Designing a nanobody against a PadR-family regulator

The target is a bacterial transcription regulator PadR N-terminal domain-containing protein: MIPSGENWKTQIRKGYIELCVLLLIRAHTRIYGFDLIEKLSVSELAVKEGTLYPLLSRMTTDGLLSANWEMEAVKGHPRKFYSLTRAGNRALDEMVGEFERMVRTFERLAQAEKGTK

The starting nanobody, numbered sequentially, is: QVQLVESGGGLVQAGGSLRLSCAASGFTGSIVESHWYRQAPGKEREWVAAIDGYLGDTHYADSVKGRFTISRDNAKNTVYLQMNSLKPEDTAVYYCNVDAINGRVRLEDYWGQGTQVTVSA

Predicted structure:
Amino acid sequence: MIPSGENWKTQIRKGYIELCVLLLIRAHTRIYGFDLIEKLSVSELAVKEGTLYPLLSRMTTDGLLSANWEMEAVKGHPRKFYSLTRAGNRALDEMVGEFERMVRTFERLAQAEKGTK
Amino acid sequence: QVQLVESGGGLVQAGGSLRLSCAASGFTGSIVESHWYRQAPGKEREWVAAIDGYLGDTHYADSVKGRFTISRDNAKNTVYLQMNSLKPEDTAVYYCNVDAINGRVRLEDYWGQGTQVTVSA
């Protein structure tokens, strides 16, 4: 079955969101899930909690993330923070490499198309 | 209109057990974390236990670790606190607290009215 334009965007966004989430977690060392929603929104990649939290749970179950309870003085109770595991860091490095290769391939194909005059 | 209603409190002798329930209603969004707090007469409110809304993993204050168990039933939208080996020091009003994103992109917390637990010597 040939996917529609909307289905194509949905599929490519899923993988891209996973890459961006891992990048943001690594950039902040450890982060609370709601703060991650805010960081994604500022990066113009708005993700609802109904999408983000199940994703975080799957990555934790898969061993890519570590989830740790940390006391937050202002609230007076702990919050669950996420960070990358060693396996998560390796997976992210592989994903970044693959994404960069895909970008280079796209650029070459796009340049070749224009070069046909 | 979000509401949290605690139940299951009462009078019990030291060494006994009680199970508290916190029934949540009126939520249209996602519960991120659920907590139990307690407040003894003349003391500040203290945190007791936490459960994650998605993974379901738990965390406890040192004073209750090994004796109390927090759990949830997502189908009933209810959080429980199983309290075993109760001590007179556990006597308090127990409060349910929920951190949730409810129809808006803003984290909000909600509180129940509390249920009294009294542990006699």
């Amino acid at each position: 079955m040939i996917p529609s334009g909307e289905n194509w965007k949905t599929q490519i966004r899923k993988g891209y969101i996973e890459l961006c989430v891992l990048l943001l977690i690594r950039a902040h060392t450890r982060i609370y899930g709601f703060d991650l929603i805010e960081k994604l929104s500022v990066s113009e990649l708005a993700v609802k909690e109904g999408t983000l939290y199940p994703l975080l749970s799957r990555m934790t179950t898969d061993g890519l993330l570590s989830a740790n309870w940390e006391m937050e003085a202002v609230k007076g109770h702990p919050r669950k923070f996420y960070s990358l595991t060693r396996a998560g860091n390796r997976a992210l490095d592989e994903m970044v490499g693959e994404f960069e290769r895909m970008v280079r391939t796209f650029e070459r194909l796009a340049q070749a198309e224009k070069g046909t005059k | 209109q979000v509401q949290l209603v605690e139940s299951g409190g009462g009078l019990v002798q030291a060494g006994g057990s009680l199970r508290l329930s916190c029934a949540a209603s009126g939520f249209t969004g996602s519960i991120v974390e659920s907590h139990w707090y307690r407040q003894a007469p003349g003391k500040e409110r203290e945190w007791v236990a936490a459960i994650d809304g998605y993974l379901g993993d738990t965390h406890y204050a040192d004073s209750v670790k090994g004796r109390f168990t927090i759990s949830r039933d997502n189908a009933k939208n209810t959080v429980y606190l199983q309290m075993n080996s109760l001590k007179p020091e556990d006597t308090a009003v127990y409060y349910c607290n929920v951190d949730a994103i409810n129809g808006r992109v803003r984290l909000e917390d909600y509180w129940g009215q509390g249920t009294q637990v009294t542990v006699s010597a």

Every structure and outcome here is a computed prediction, untested by experiment.

In the first candidate, how does Y54->F affect affinity? Binder Y54, in CDR2, rests against target Y53 and P54.

Prediction: no discernible effect, so the starting design remains the running best. F54 keeps the contact with Y53 but not P54, and binder S30 reaches target E49. The hydroxyl seems dispensable.

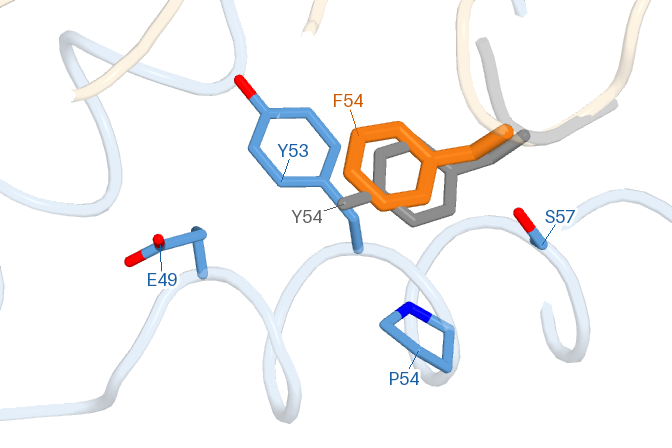
Y54->F beside target E49, Y53, P54 and S57, with the old side chain gray, the new one orange and the target blue. In every panel, a dashed line is a polar contact in that particular model; the text counts only contacts that most of the models share.

Could you say whether E33->Y/A50->L favours binding? E33 in CDR1 contacts target Y32 and W69 and hydrogen-bonds to the K80 backbone. A50 in CDR2 also meets W69.

Prediction: no, it is strongly unfavourable. No reliable pose emerges, so crowding around target W69 by the larger side chains is only a guess.

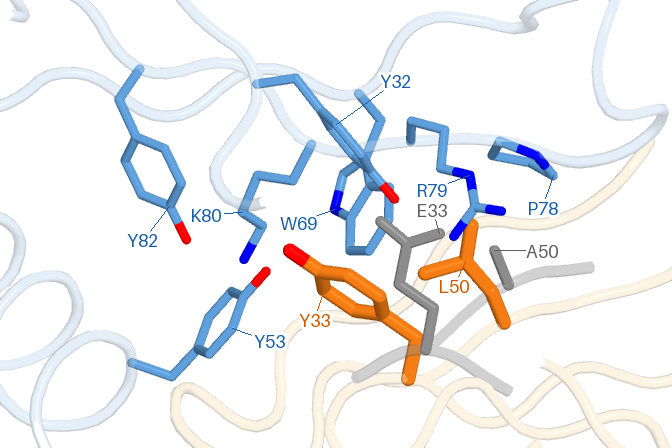
E33->Y/A50->L near target Y32, W69 and K80.

Does A50->M/D57->M/N97->Y/L107->W weaken binding? Binder A50 and D57 touch target W69, and D57 also forms a salt bridge with K80. In CDR3, N97 grazes target H77 and L107 lies against Y32 and F34.

Prediction: yes, greatly. The complex cannot be placed with confidence. Lost charge or added bulk could be responsible, but no mutation can be singled out.

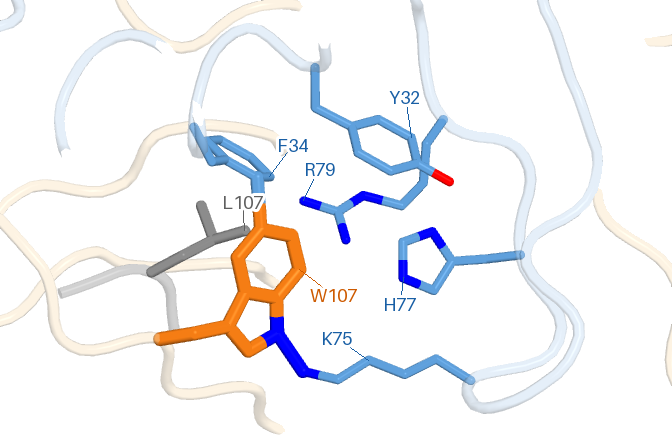
L107->W near target Y32, F34 and R79.

What does T58->K/I101->K do to affinity? Binder T58 brushes target W69, while I101 in CDR3 contacts target F34 and E49.

Prediction: affinity decreases. K101 keeps F34 and forms a salt bridge with E49, but binder V32 loses target Y53, and binder E33 loses W69 and the K80 backbone. The new charge pair may not repay the disturbance to CDR1.

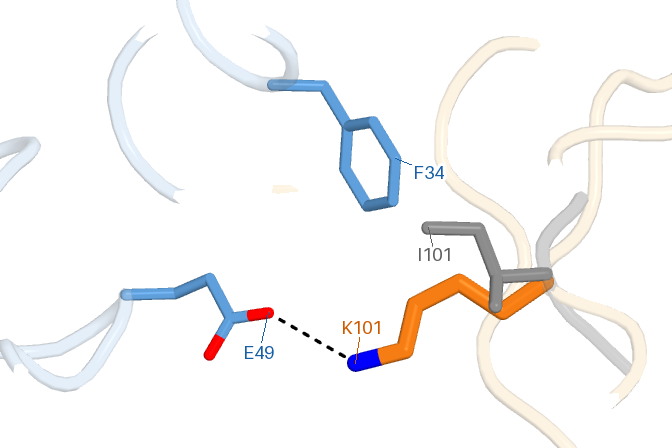
I101->K near target F34 and E49, with the old binder laid onto the new pose.

Would you call D52->N favourable for binding? D52 in CDR2 sits against target W69 and K80, forming a salt bridge with the lysine.

Prediction: no, it is very unfavourable, and the pose becomes uncertain. Asparagine is nearly the same size but neutral, which suggests that the negative charge facing K80 matters.

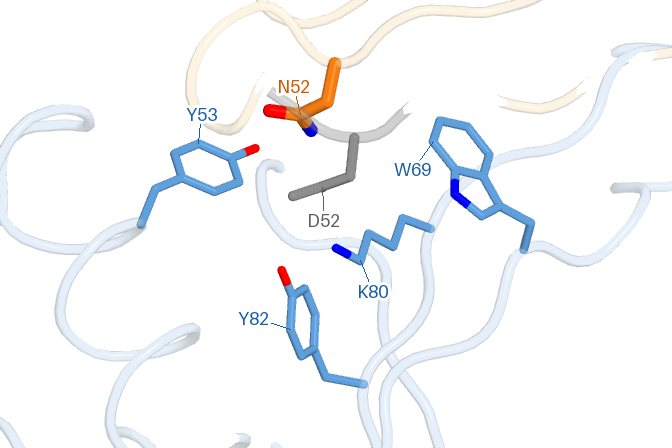
D52->N near target W69, K80 and Y82.

Is binding weakened by Y54->W, which enlarges the binder ring lying on target Y53 and P54?

Prediction: no, binding looks unaffected, and the running best stands. W54 keeps those contacts, although binder D57 loses its hydrogen bond to target W69. The choice of aromatic ring apparently matters little.

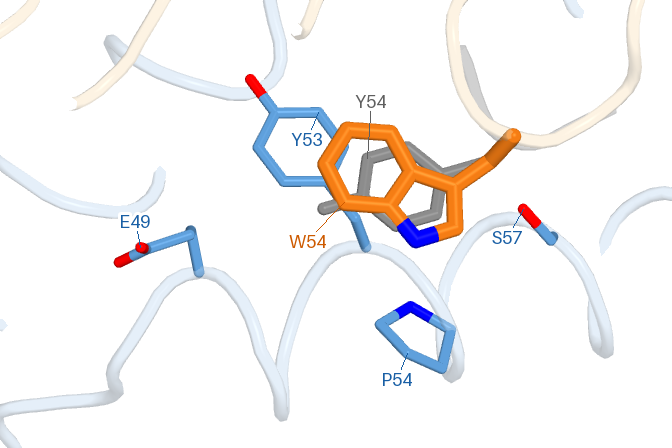
Y54->W beside target Y53 and P54.

How does affinity respond to V32->I/L55->G? V32 in CDR1 touches target Y53, and L55 in CDR2 leans on target S57 and T60.

Prediction: affinity increases, and this candidate becomes the running best. I32 reaches target E49 as well as Y53, while G55 only skims S57. Binder S30 gains a hydrogen bond to E49, and binder Y54 meets target G50. Together the mutations may seat the loops better against this helix.

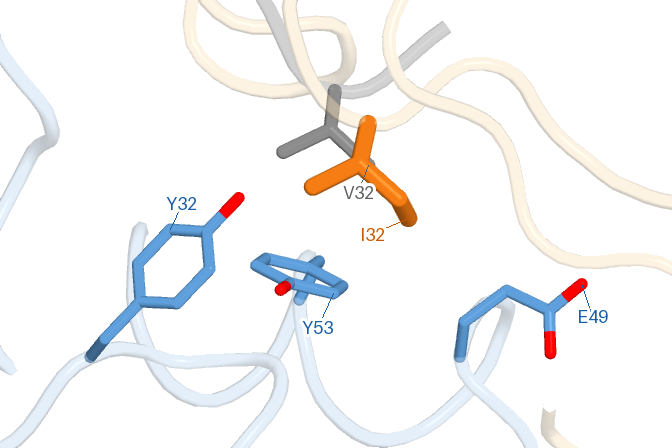
V32->I near target Y32, E49 and Y53.

Is D52->E/V105->P a favourable change? Binder D52 contacts target W69 and pairs with K80, while V105 in CDR3 lightly touches target F34 and I37.

Prediction: neutral, so neither mutation is kept. E52 retains the salt bridge and adds a hydrogen bond to target Y82, and P105 grazes F34. A longer side chain seems acceptable at 52 when it stays acidic.

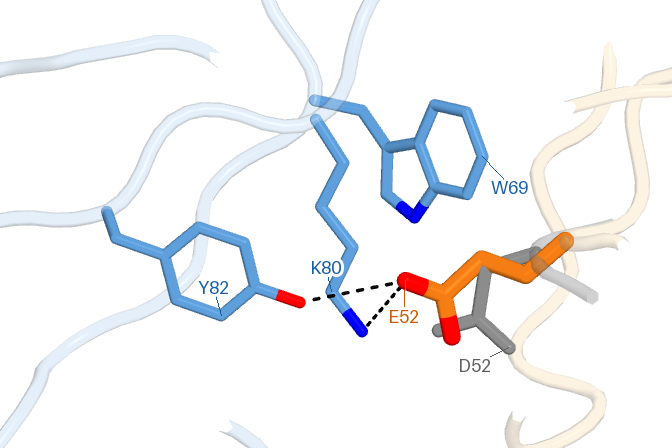
D52->E near target W69, K80 and Y82.

Does E33->Y/D52->V weaken binding? Both binder acids touch target W69 and engage K80, E33 through the lysine's backbone and D52 through its charge.

Prediction: yes, it does. Y33 keeps the backbone bond and contacts target W69 and R79. V52 meets target Y53 and W69 but cannot form the salt bridge, and binder H35 loses its hydrogen bond to target H77. The missing charge at 52 is a plausible contributor.

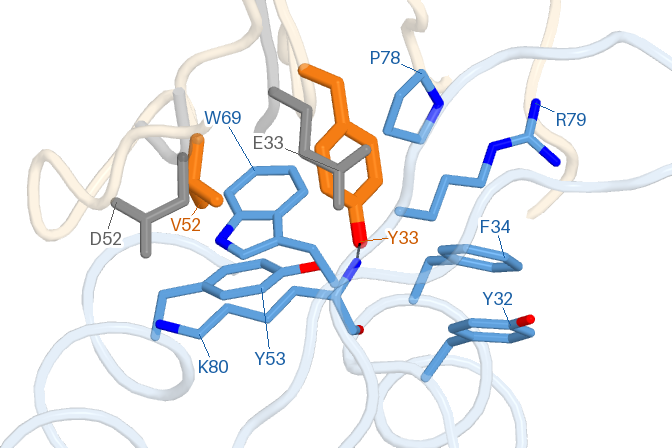
E33->Y/D52->V among target Y53, W69, R79 and K80.

What is the effect of G29->S/D52->E/G55->L/G103->S on affinity? Binder D52 pairs with target K80. Of the glycines, G29 brushes target E49, G55 brushes S57, and G103 has no lasting partner.

Prediction: no discernible effect, leaving the running best unchanged. E52 again engages target K80 and Y82, L55 returns to S57, and neither new serine makes a steady contact. Preserving the acid probably helps the interface tolerate these changes.

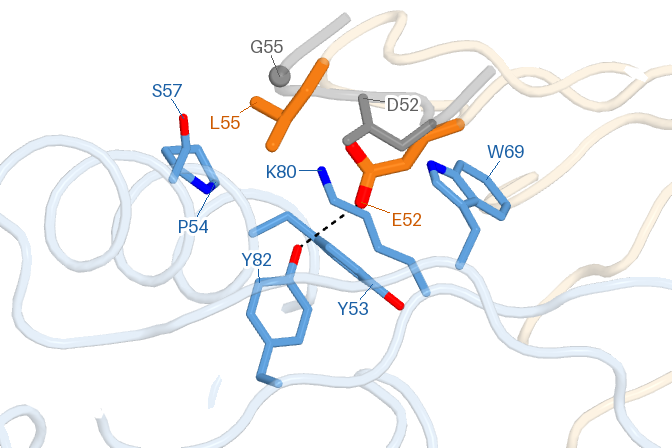
D52->E/G55->L near target S57, K80 and Y82.

Could you say whether Y54->N/G55->D/D99->E/V105->P favours binding? Binder Y54 covers target E49, G50, Y53 and P54, and G55 skims S57. In CDR3, D99 pairs with target R79 and V105 grazes F34 and I37.

Prediction: yes, and all are carried into the new running best. N54 hydrogen-bonds to the backbone of target Y53, and D55 forms a salt bridge with K80. E99 pairs with target K75 and R79 and hydrogen-bonds to H77, while P105 stays peripheral. Better matching of the target's basic strands is a likely reason, though no mutation is isolated.

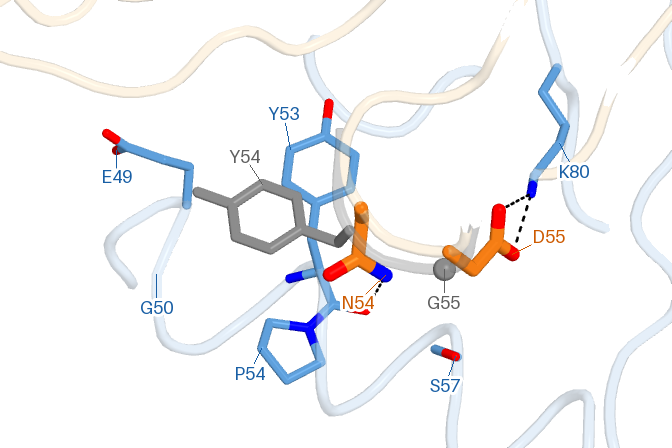
Y54->N/G55->D near target Y53, S57 and K80.

Is binding weaker with I32->A/D52->W/H59->L/R106->I? Binder I32 touches target Y53, and D52 engages W69 and K80. Binder H59 lies on target W69 and P78, and R106 brushes F34.

Prediction: yes, much weaker. W52 spreads across target Y32, Y53, W69, K80 and Y82, but the salt bridge is gone. A32 meets target F34, L59 keeps the old partners, and I106 has none. Broad packing apparently cannot offset what is lost.

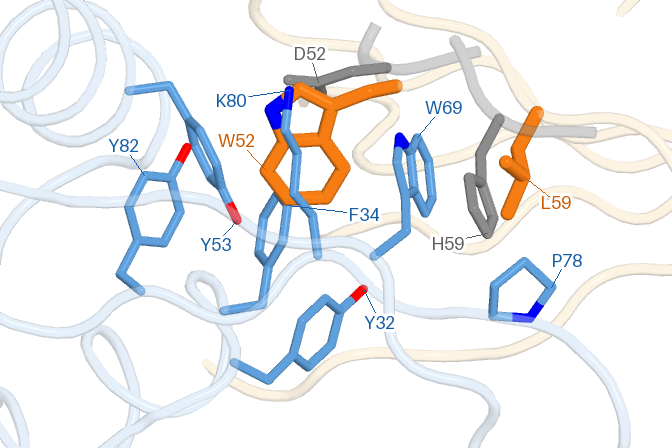
D52->W/H59->L among target Y53, W69, P78 and K80.

How does D55->H/E99->K change affinity? Binder D55 pairs with target K80, and binder E99 with target K75 and R79.

Prediction: affinity falls sharply. H55 hydrogen-bonds to target S57 instead, K99 hardly reaches Y32 and H77, and framework contacts with target H77 are lost. The broken salt bridges and a lysine facing a basic patch probably both contribute.

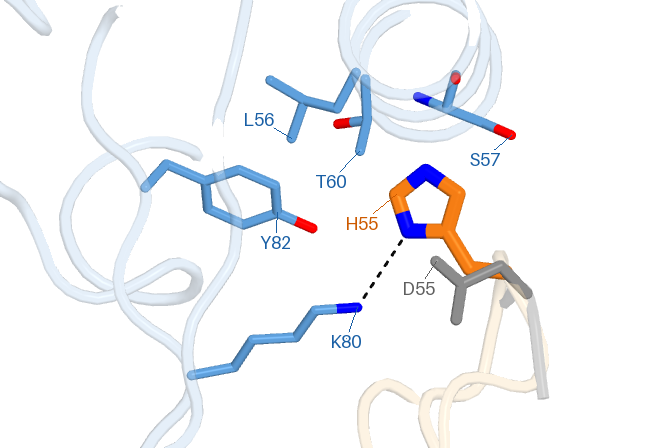
D55->H near target S57, T60 and K80.

Would S30->R/I51->E/D57->E/L107->S help binding? Binder S30 hydrogen-bonds to target E49, and I51 grazes W69. Binder D57 engages target W69 and K80, and L107 rests on Y32 and F34.

Prediction: no, it is highly unfavourable. Without a dependable pose, contacts cannot explain why. Position 51 usually points into a nanobody's core, where a charge could be costly.

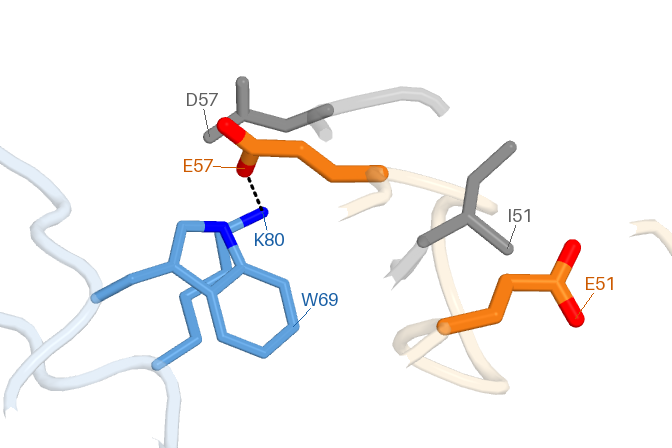
I51->E/D57->E near target W69 and K80.

Does E33->D/A50->V/T58->W/L107->G weaken binding? Binder E33, A50 and, faintly, T58 touch target W69. E33 also meets target Y32 and the K80 backbone, and L107 covers Y32 and F34.

Prediction: yes, it does. D33 keeps only W69, G107 scarcely reaches F34, and V50 and W58 gain no partners. Shortening the side chains at 33 and 107 may leave the target's aromatic patch poorly covered.

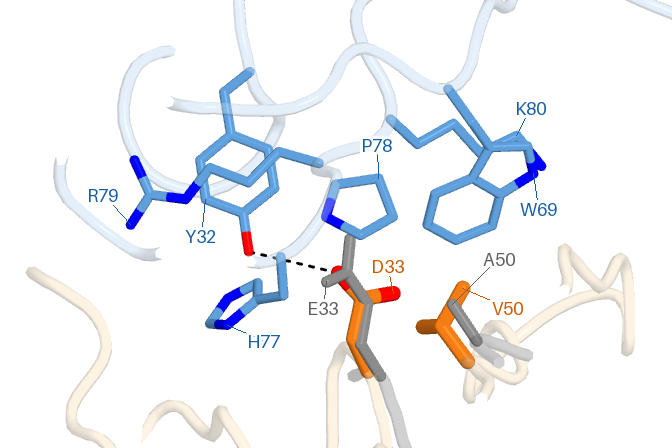
E33->D/A50->V near target Y32, W69 and K80.

What happens to affinity with T58->W/P105->K? Binder T58 and P105 make glancing contact with target W69 and F34, respectively.

Prediction: no discernible change, and the candidate is set aside. The new side chains remain just as marginal, which probably explains the tolerance.

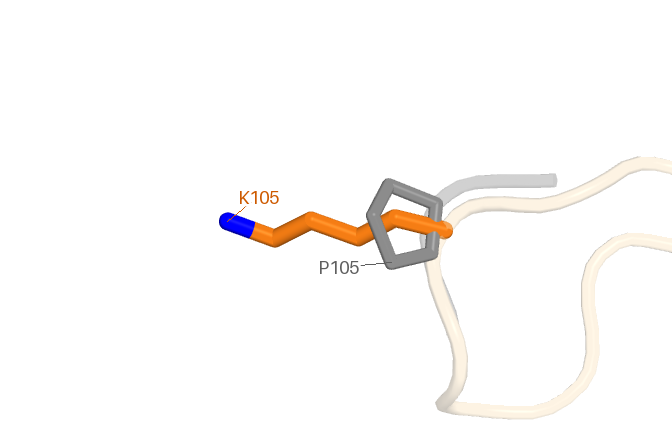
P105->K, with no target residue close enough to draw.

Do you expect E33->I/L107->Q to favour binding? Both binder residues touch target Y32, with E33 also engaging W69 and the K80 backbone, and L107 also contacting F34.

Prediction: no, it is unfavourable. I33 retains only W69 and Q107 only F34. Binder S30 and N54 lose hydrogen bonds, and E99 loses its salt bridge to target R79. Uncovering Y32 may again be part of the cost.

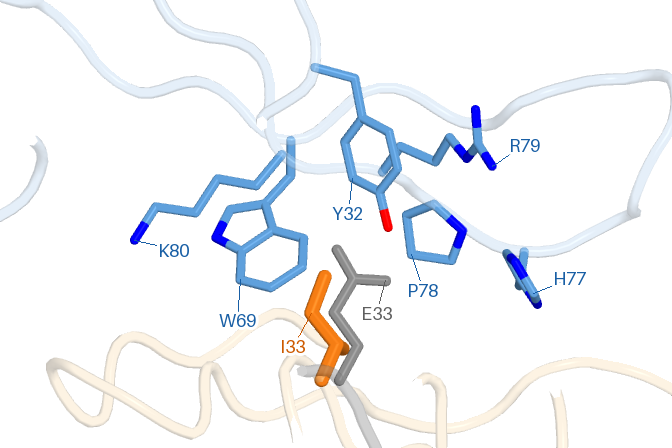
E33->I near target Y32, W69 and K80.

Does S30->E/H35->I loosen binding? In CDR1, S30 hydrogen-bonds to target E49, and H35 to target H77.

Prediction: yes. Both replacements touch the same partners without hydrogen bonds, and binder D52 loses its salt bridge to target K80. Repulsion between E30 and E49 may add to these losses.

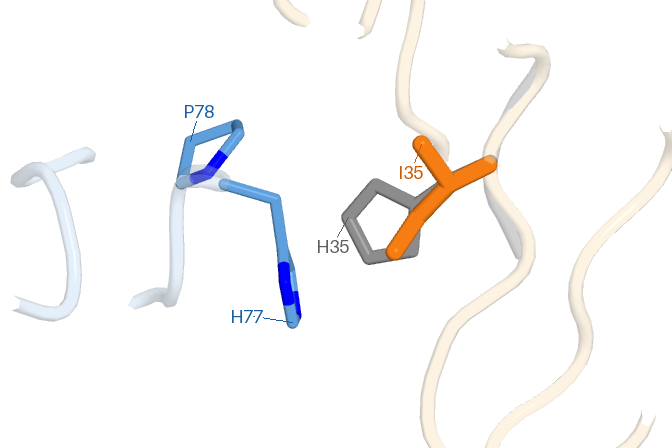
H35->I beside target H77 and P78.

How does G53->M affect affinity? Binder G53, in CDR2, makes no persistent contact with the target.

Prediction: affinity increases, giving a new running best. M53 has no steady partner either. Binder D52 gains packing against target K80, and E99 trades its hydrogen bond with target H77 for one with Y32. These contacts do not clearly explain the gain, though the loop's shape may be involved.

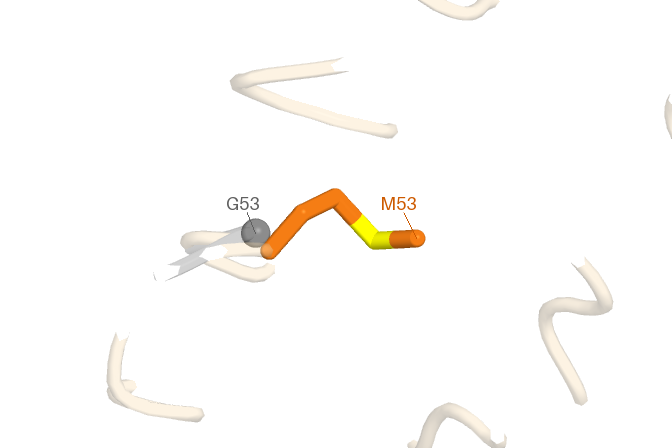
G53->M, with no target residue close enough to draw.

The overall best design carries V32->I/G53->M/Y54->N/L55->D/D99->E/V105->P. It has a confidently modelled interface and is predicted to bind far better than the start.

Its sequence is: QVQLVESGGGLVQAGGSLRLSCAASGFTGSIIESHWYRQAPGKEREWVAAIDMNDGDTHYADSVKGRFTISRDNAKNTVYLQMNSLKPEDTAVYYCNVEAINGRPRLEDYWGQGTQVTVSA

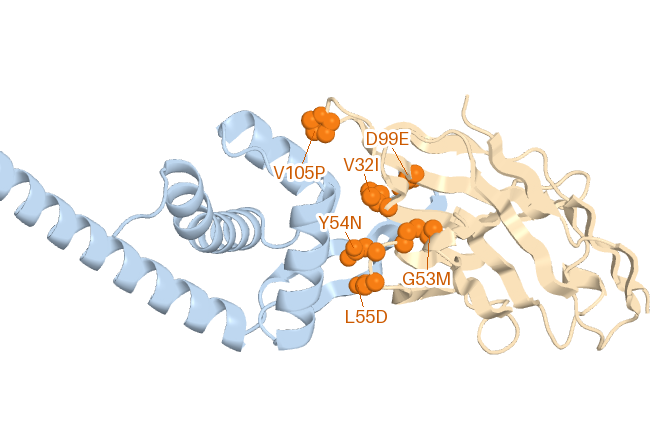
The final complex, with the target pale blue, the binder pale orange and the side chains that differ from the start as orange spheres.

What, then, does this target want? Above all, the predictions favour acids facing its basic strands: binder D52, D55 and D57 around target K80, and E99 near R79. The evidence is clearest at 52, where glutamate is tolerated and neutral asparagine is very costly.

They also favour covering the target's rings: binder I32 on Y53, E33 and L107 on Y32, hydrophobic I101 and L107 on F34, and small A50 with H59 on W69. Binder H35 and framework Y37 and W47 surround target H77, while small, polar S30 suits target E49. These preferences are less certain, resting on modelled contacts and combined mutations. Methionine is favoured over glycine at binder position 53, position 54 need not be aromatic, and 58 and 105 appear permissive.

The predictions argue against removing the acids, placing like charges face to face, or trimming the side chains that cover target Y32. A new salt bridge or a larger ring is not expected to help if it displaces interactions that matter more.